How do you grip a surface where greasy side chains and exposed backbone sit among polar and charged groups? That is the problem posed by this site on the Pokkenvirus tail assembly chaperone, a patchwork of helices, strands and loops. Our binder is an antibody Fv. All structures and binding outcomes here are computed predictions, and none has been measured.

The target: MQDHVKKHYFIACGQVAWRRSADSDVLQVVPANSVAAFDEPFIRQFNLAQINASLVNNVGSLIGEEIDPTLVAGVTIMSISSLGYMSEEQFRAQPNGAVLAQEIRGQIDAAEAAEAAAADQAERA

The starting binder: VH: EVQLQQSGAEVVRSGASVKLSCTASGFTLSDYDVHWVKQRPEKGLEWIGWINPSGRTRYVPKFQGKATMTADTSSNTAYLQLSSLTSEDTAVYYCNAVRTEFNETRDYWGQGTLVTVSA VL: DIVMTQSQKFMSTSVGDRVSITCKASQNILFKLAWYQQKPGQSPKLMIYSMIDRATGVPDRFTGSGSGTDFTLTISNMQSEDLADYFCQQDFKKPYTFGAGTKLELK

Predicted structure:
Amino acid sequence: MQDHVKKHYFIACGQVAWRRSADSDVLQVVPANSVAAFDEPFIRQFNLAQINASLVNNVGSLIGEEIDPTLVAGVTIMSISSLGYMSEEQFRAQPNGAVLAQEIRGQIDAAEAAEAAAADQAERA
Amino acid sequence: EVQLQQSGAEVVRSGASVKLSCTASGFTLSDYDVHWVKQRPEKGLEWIGWINPSGRTRYVPKFQGKATMTADTSSNTAYLQLSSLTSEDTAVYYCNAVRTEFNETRDYWGQGTLVTVSA
Amino acid sequence: DIVMTQSQKFMSTSVGDRVSITCKASQNILFKLAWYQQKPGQSPKLMIYSMIDRATGVPDRFTGSGSGTDFTLTISNMQSEDLADYFCQQDFKKPYTFGAGTKLELK
Repeated sequence: MQDHVKKHYFIACGQVAWRRSADSDVLQVVPANSVAAFDEPFIRQFNLAQINASLVNNVGSLIGEEIDPTLVAGVTIMSISSLGYMSEEQFRAQPNGAVLAQEIRGQIDAAEAAEAAAADQAERA
Repeated sequence: EVQLQQSGAEVVRSGASVKLSCTASGFTLSDYDVHWVKQRPEKGLEWIGWINPSGRTRYVPKFQGKATMTADTSSNTAYLQLSSLTSEDTAVYYCNAVRTEFNETRDYWGQGTLVTVSA
Repeated sequence: DIVMTQSQKFMSTSVGDRVSITCKASQNILFKLAWYQQKPGQSPKLMIYSMIDRATGVPDRFTGSGSGTDFTLTISNMQSEDLADYFCQQDFKKPYTFGAGTKLELK
């Protein structure tokens, strides 16, 4: 597991433009963001290539279809921001499901209490 | 413990079909792309195709019509069915669960299932 | 399909040596190159992904390098447990394809 190793986390926002087929002039353009995690606190040219590939993948996930990388016309990165130096465990500490599950359980418990209270009021009425 | 457990070795007659299984424990298989890989000693590793978390499949052209991939989220199991078996289908078949998050890739491999096609 | 070529089928080496295994892609695959290790009777094990990134638990004596079409896996200070078949694989464009492999053997 890699959750103890600290890395420099970034978030990038950009747009992916691609052709539907090799013979199409029409570009599909969809914005996306992606997180990236690197060993060093700075962004080298190779890291930009990794970010571009991640943005293409995230657009594919968003639209529910795989993008043929040979049809990608361009990736425009609009911003890159540092998120800090942390482990994967720290990055995912909240809310990766556990906090949401606790909140949902709490809402269910409150709804059940309200139903019990309403039933009690109806009996007294 | 994390693992992919594949079904046992199969000996099947030419022309028959076989269905192989690949069950994940310790993680949710539907969070991963599941790849199927064929290995023959003299032909190396061949990618058959994949099934993604949404259930969408993609096959290498030579395996379209030969292979059918499915998944069952309730049993955390992926399946590969091979039809119209010939001697060229004798091989070890691996399932490979792959998840790429951001710029990082994580994968798990099953132990492989030997399929032997007899005349 | 993208053809991955490993020109050396076998390589003889000794413990402690520096070994370089090469792989050539038939077209530019950017950095989308992985290296797998396979020992007899075992499934493949991911060693390097994205050309240079070591998978979890892989010793730092394994390094990947390359540029677009030409890729190298280097094992510094080779150990006896490193004797295996090594395959490159592209994950640039489906269908994903593998090299034929390079088997490391003792001299």

Binder residues carry a VH or VL prefix, and unprefixed residues belong to the target. Numbering runs sequentially along each chain, without an antibody scheme. Each round modifies the best design so far, called the reference.

Problem: Is a variant with VH R56Q, VH F102Y and VL S50K predicted to bind more strongly?

Solution: No, predicted binding is weaker, so the start remains the reference. VH Y102 adds contact with Y9 and a backbone hydrogen bond to A37, but VH N103 loses its own bond to A37. Likewise, VL K50 gains a hydrogen bond to Q50 as VL D53 loses one. VH Q56 gives up a faint touch on G64 and E65. No single swap can be blamed.

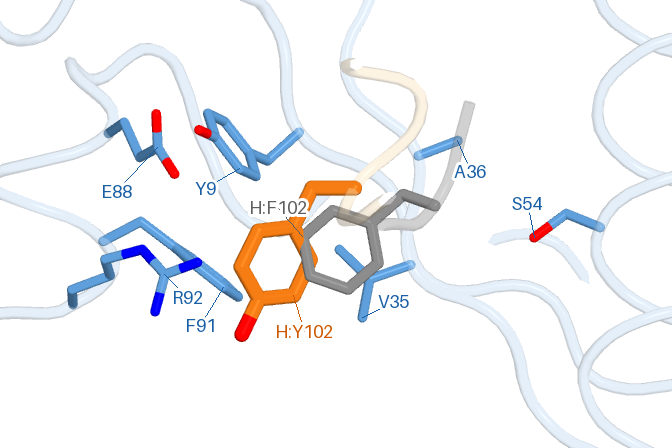
VH F102Y near Y9, V35 and F91, with the old side chain gray, the new one orange and target residues blue. Each close-up shows one of several predicted models, with close polar atoms joined by dashes; a bond that most other predictions lack is treated as absent in the text.

Problem: How does VL D53E affect affinity?

Solution: Predicted affinity increases, and the swap is kept. Both acids hydrogen-bond to Q50 from CDR-L2, so the contacts alone don't explain the gain. Glutamate's extra methylene may let it reach Q50 more comfortably.

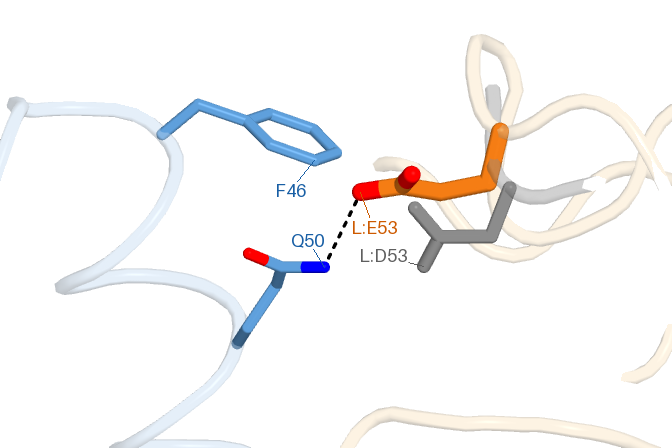
VL D53E beside F46 and Q50.

Problem: Where does VH N103L land relative to the reference?

Solution: Above it in the predictions, making it the new reference. In CDR-H3, asparagine bonds to the A37 backbone and touches F38 and Q50. Leucine drops that bond and nestles against A36, F38 and Q50, while neighbouring VH F102 gains Y9, A36 and a backbone bond to A37. A nonpolar side chain seems to suit this partly greasy patch.

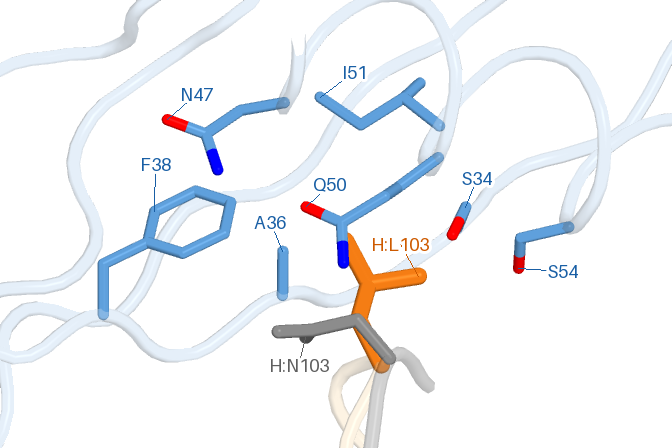
VH N103L among A36, F38, Q50 and S54.

Problem: Does VL F92Y weaken or strengthen the association?

Solution: It is predicted to do neither, and the reference stands. Either ring rests against P69 and T70 from CDR-L3, and the added hydroxyl finds no evident partner.

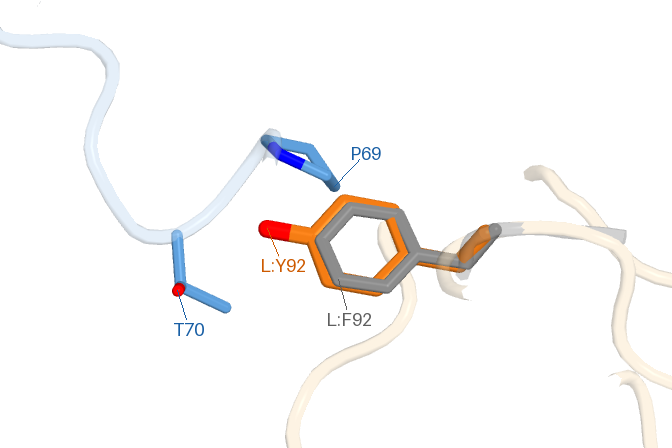
VL F92Y next to P69 and T70.

Problem: What happens to binding with VH E104D?

Solution: It is expected to go down, so glutamate stays. This CDR-H3 residue loses its salt bridge to K7 and finds no lasting replacement, and the binder shifts position. Aspartate has the same charge but is probably too short.

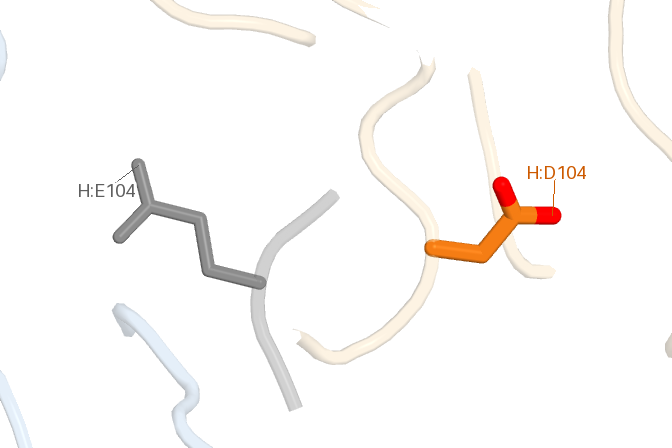
VH E104D, with the old binder overlaid on the new pose and no target residue near enough to draw.

Problem: Are VH F102L, VH L103Y and VL E53M together predicted to tighten binding?

Solution: No, modelled binding is far weaker, and all are dropped. The CDR-H3 neighbours roughly trade places: VH L102 moves to A36 and Q50, while VH Y103 takes over Y9, V35 and F91. Salt bridges from VH E101 to R92 and VH E104 to K7 vanish, and VL M53 loses the hydrogen bond to Q50. Any of these could contribute.

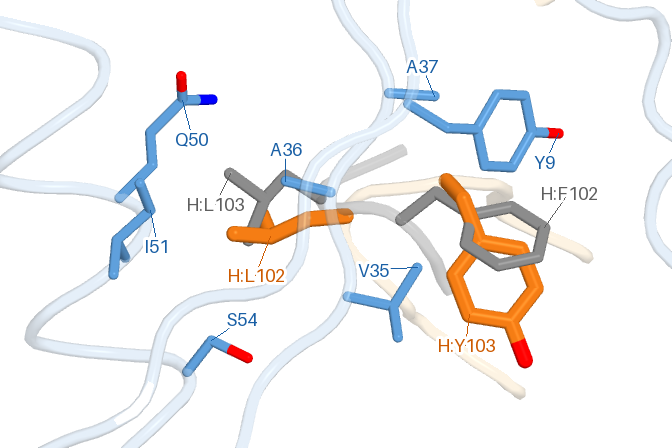
VH F102L and VH L103Y with Y9, V35, A36 and Q50.

Problem: What is the effect of VH R56K, VH F102W and VL E53L on affinity?

Solution: Computed affinity falls sharply, leaving the reference unchanged. VH K56 loses arginine's hydrogen bond to the G64 backbone. VH W102 still meets Y9, V35 and F91 but lacks the backbone bond to A37, and leucine at VL 53 only grazes Q50, with no side-chain group to bond to it. Each swap costs a hydrogen bond, though this round cannot apportion the damage.

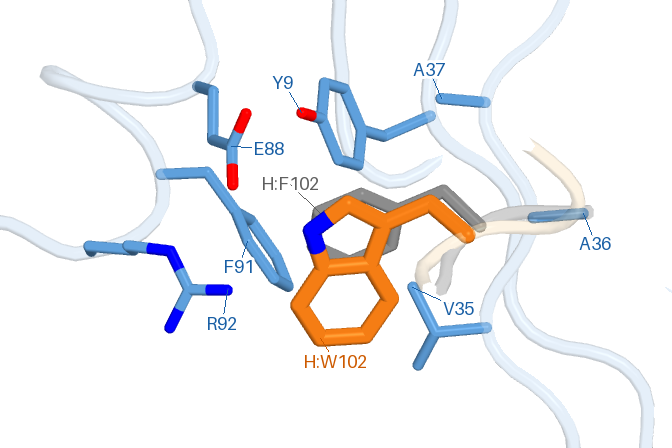
VH F102W near Y9, V35, A37 and F91.

Problem: Where does the combination of VH E101R, VL K32Q and VL F92Y land?

Solution: Above the reference in predicted binding, and all three carry forward. VH E101 pairs with R92 but sits near the like-charged E88. Arginine removes both interactions and makes a backbone-to-backbone hydrogen bond with V35. VL Q32 newly brushes A53, and VL Y92 keeps P69 but not T70.

The binder also resettles, bringing VH D33 and VH W50 onto S61 while losing the salt bridge from VH R58 to E66. Relief of repulsion may help, but the credit belongs to the set.

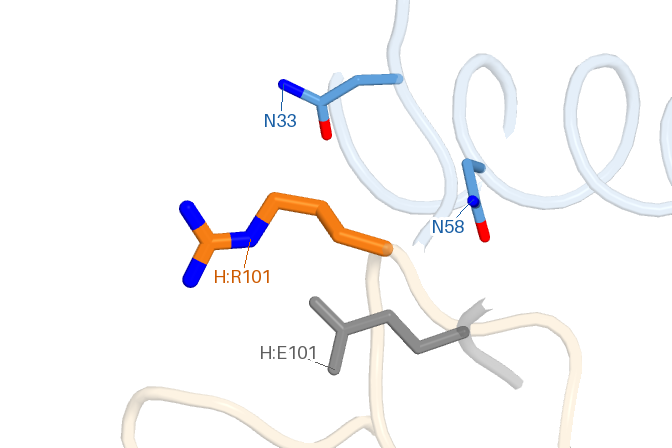
VH E101R near N33 and N58, with the old binder overlaid on the new pose.

Problem: Does VL Y49R strengthen or weaken the association?

Solution: It greatly weakens the modelled association and is discarded. This framework tyrosine only skims Q50, and arginine makes no steady contact. Farther away, VH W50 loses S61 and G64, and VH N52 loses its bond to S61, although the E66 salt bridge returns. The tyrosine may support the binding loops indirectly.

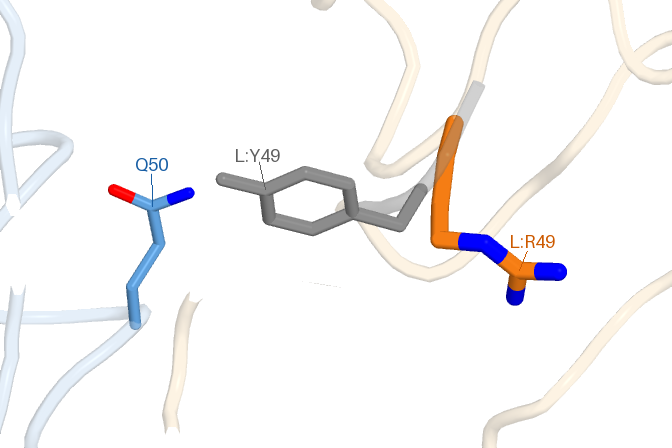
VL Y49R beside Q50.

Problem: What becomes of binding with VH P53L?

Solution: It is predicted to drop steeply, so proline stays. A light touch on S61 disappears from CDR-H2, and elsewhere VH F102 and VH L103 lose their hold on S54. Proline restricts the backbone, so its value probably lies in shaping the loop.

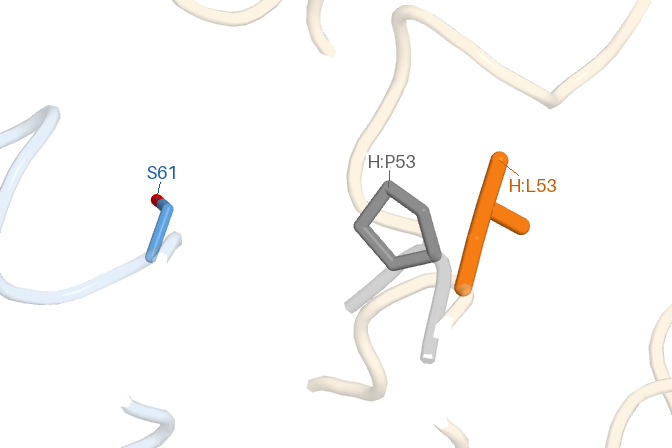
VH P53L beside S61.

Problem: Is the variant with VH R101K, VH L103A and VL Y92T predicted to bind more strongly?

Solution: No, its predicted binding is far weaker, and it is set aside. The original residues engage V35, the patch around F38, and P69, respectively. The variant cannot be placed reliably on the target, so its contacts are unknown. Lost packing from the smaller alanine and threonine is only a guess.

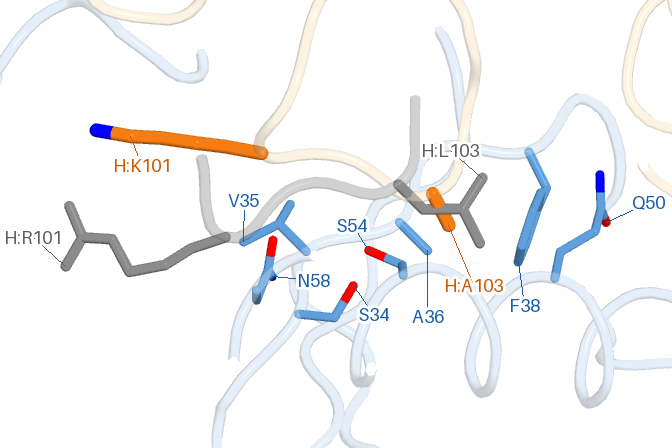
VH L103A and VH R101K with S34, V35, A36 and F38.

Problem: What does VH L103W do to affinity?

Solution: Predicted affinity decreases greatly, and leucine is retained. Tryptophan lies against Q50, A53 and S54, abandoning A36, F38 and the backbone bonds to S34 and V35. The binder shifts, and VH D33 and VH W50 let go of S61. The indole is probably too bulky for leucine's niche.

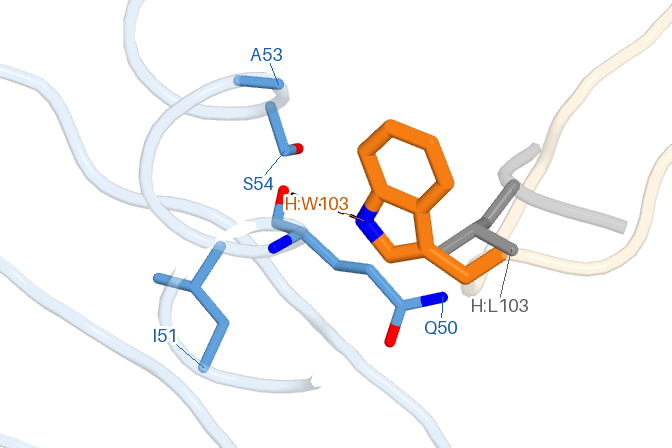
VH L103W near Q50, A53 and S54, with the old binder overlaid on the new pose.

Problem: Where do VH G26E, VH L103K and VL S50T leave the design relative to the reference?

Solution: Far below it by prediction, so none is kept. In the reference, VH G26 grazes R92, VH L103 sits against A36 and F38, and VL S50 touches F46 and bonds to Q50. No trustworthy arrangement emerges for the variant. Burying lysine's charge could be costly, but the swaps are not separated.

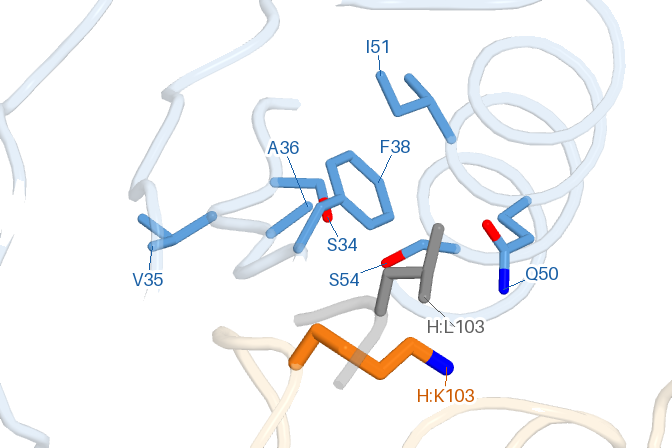
VH L103K among A36, F38, Q50 and S54.

Problem: Does VH R101Y loosen or tighten the association?

Solution: Neither, by prediction, and arginine stays. Tyrosine preserves the backbone bond to V35 and adds packing against V35 and F91, while VH F102 loses its bond to S54. This suggests that a positive charge is dispensable here.

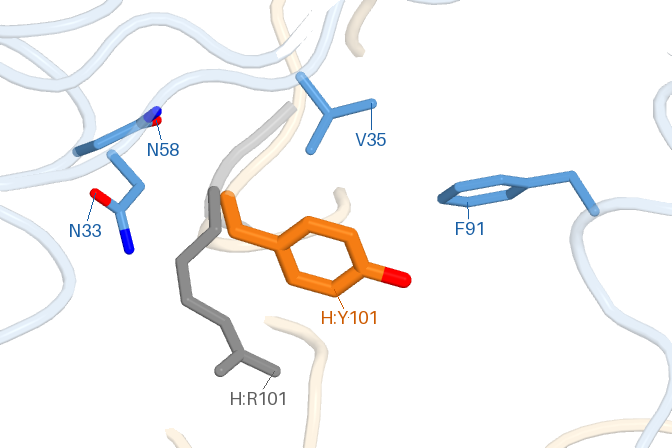
VH R101Y with N33, V35, N58 and F91.

The best design comes from round eight and carries VH E101R, VH N103L, VL K32Q, VL D53E and VL F92Y. It is predicted to bind far better than the start, with a confidently modelled interface.

Its sequence: VH: EVQLQQSGAEVVRSGASVKLSCTASGFTLSDYDVHWVKQRPEKGLEWIGWINPSGRTRYVPKFQGKATMTADTSSNTAYLQLSSLTSEDTAVYYCNAVRTRFLETRDYWGQGTLVTVSA VL: DIVMTQSQKFMSTSVGDRVSITCKASQNILFQLAWYQQKPGQSPKLMIYSMIERATGVPDRFTGSGSGTDFTLTISNMQSEDLADYFCQQDYKKPYTFGAGTKLELK

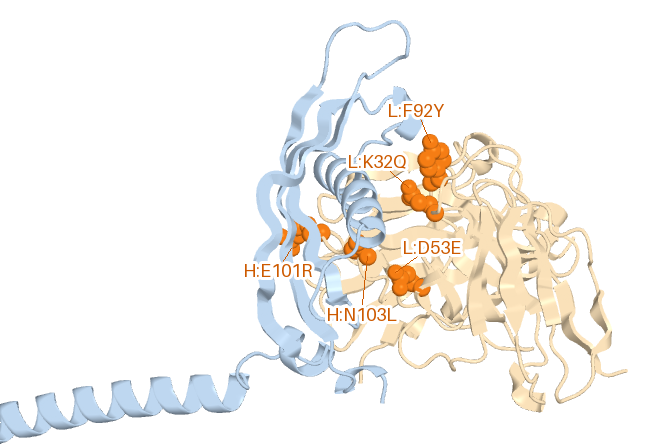
The final complex, with the target pale blue, the binder pale orange and side chains that differ from the start as orange spheres.

The predictions favor a CDR-H3 that hydrogen-bonds through its backbone to the strand at S34 and V35. They prefer a medium-sized nonpolar side chain, leucine, at VH 103 against A36 and F38, and accept arginine or tyrosine at VH 101. VH F102 covers V35 and F91, though its replacements are tested only in combination.

Around that core, VH D33, VH W50 and VH N52 hold S61, VH R99 and VH R106 pair with E88 and D3, and VL F31 lies against the helix bearing F46. An aromatic ring at VL 92 meets P69. Glutamate is favored over aspartate at both VL 53 and VH 104. The predictions argue against excess bulk at VH 103, and for keeping VH P53 and VL Y49, which seem to matter much more than their slight target contacts suggest.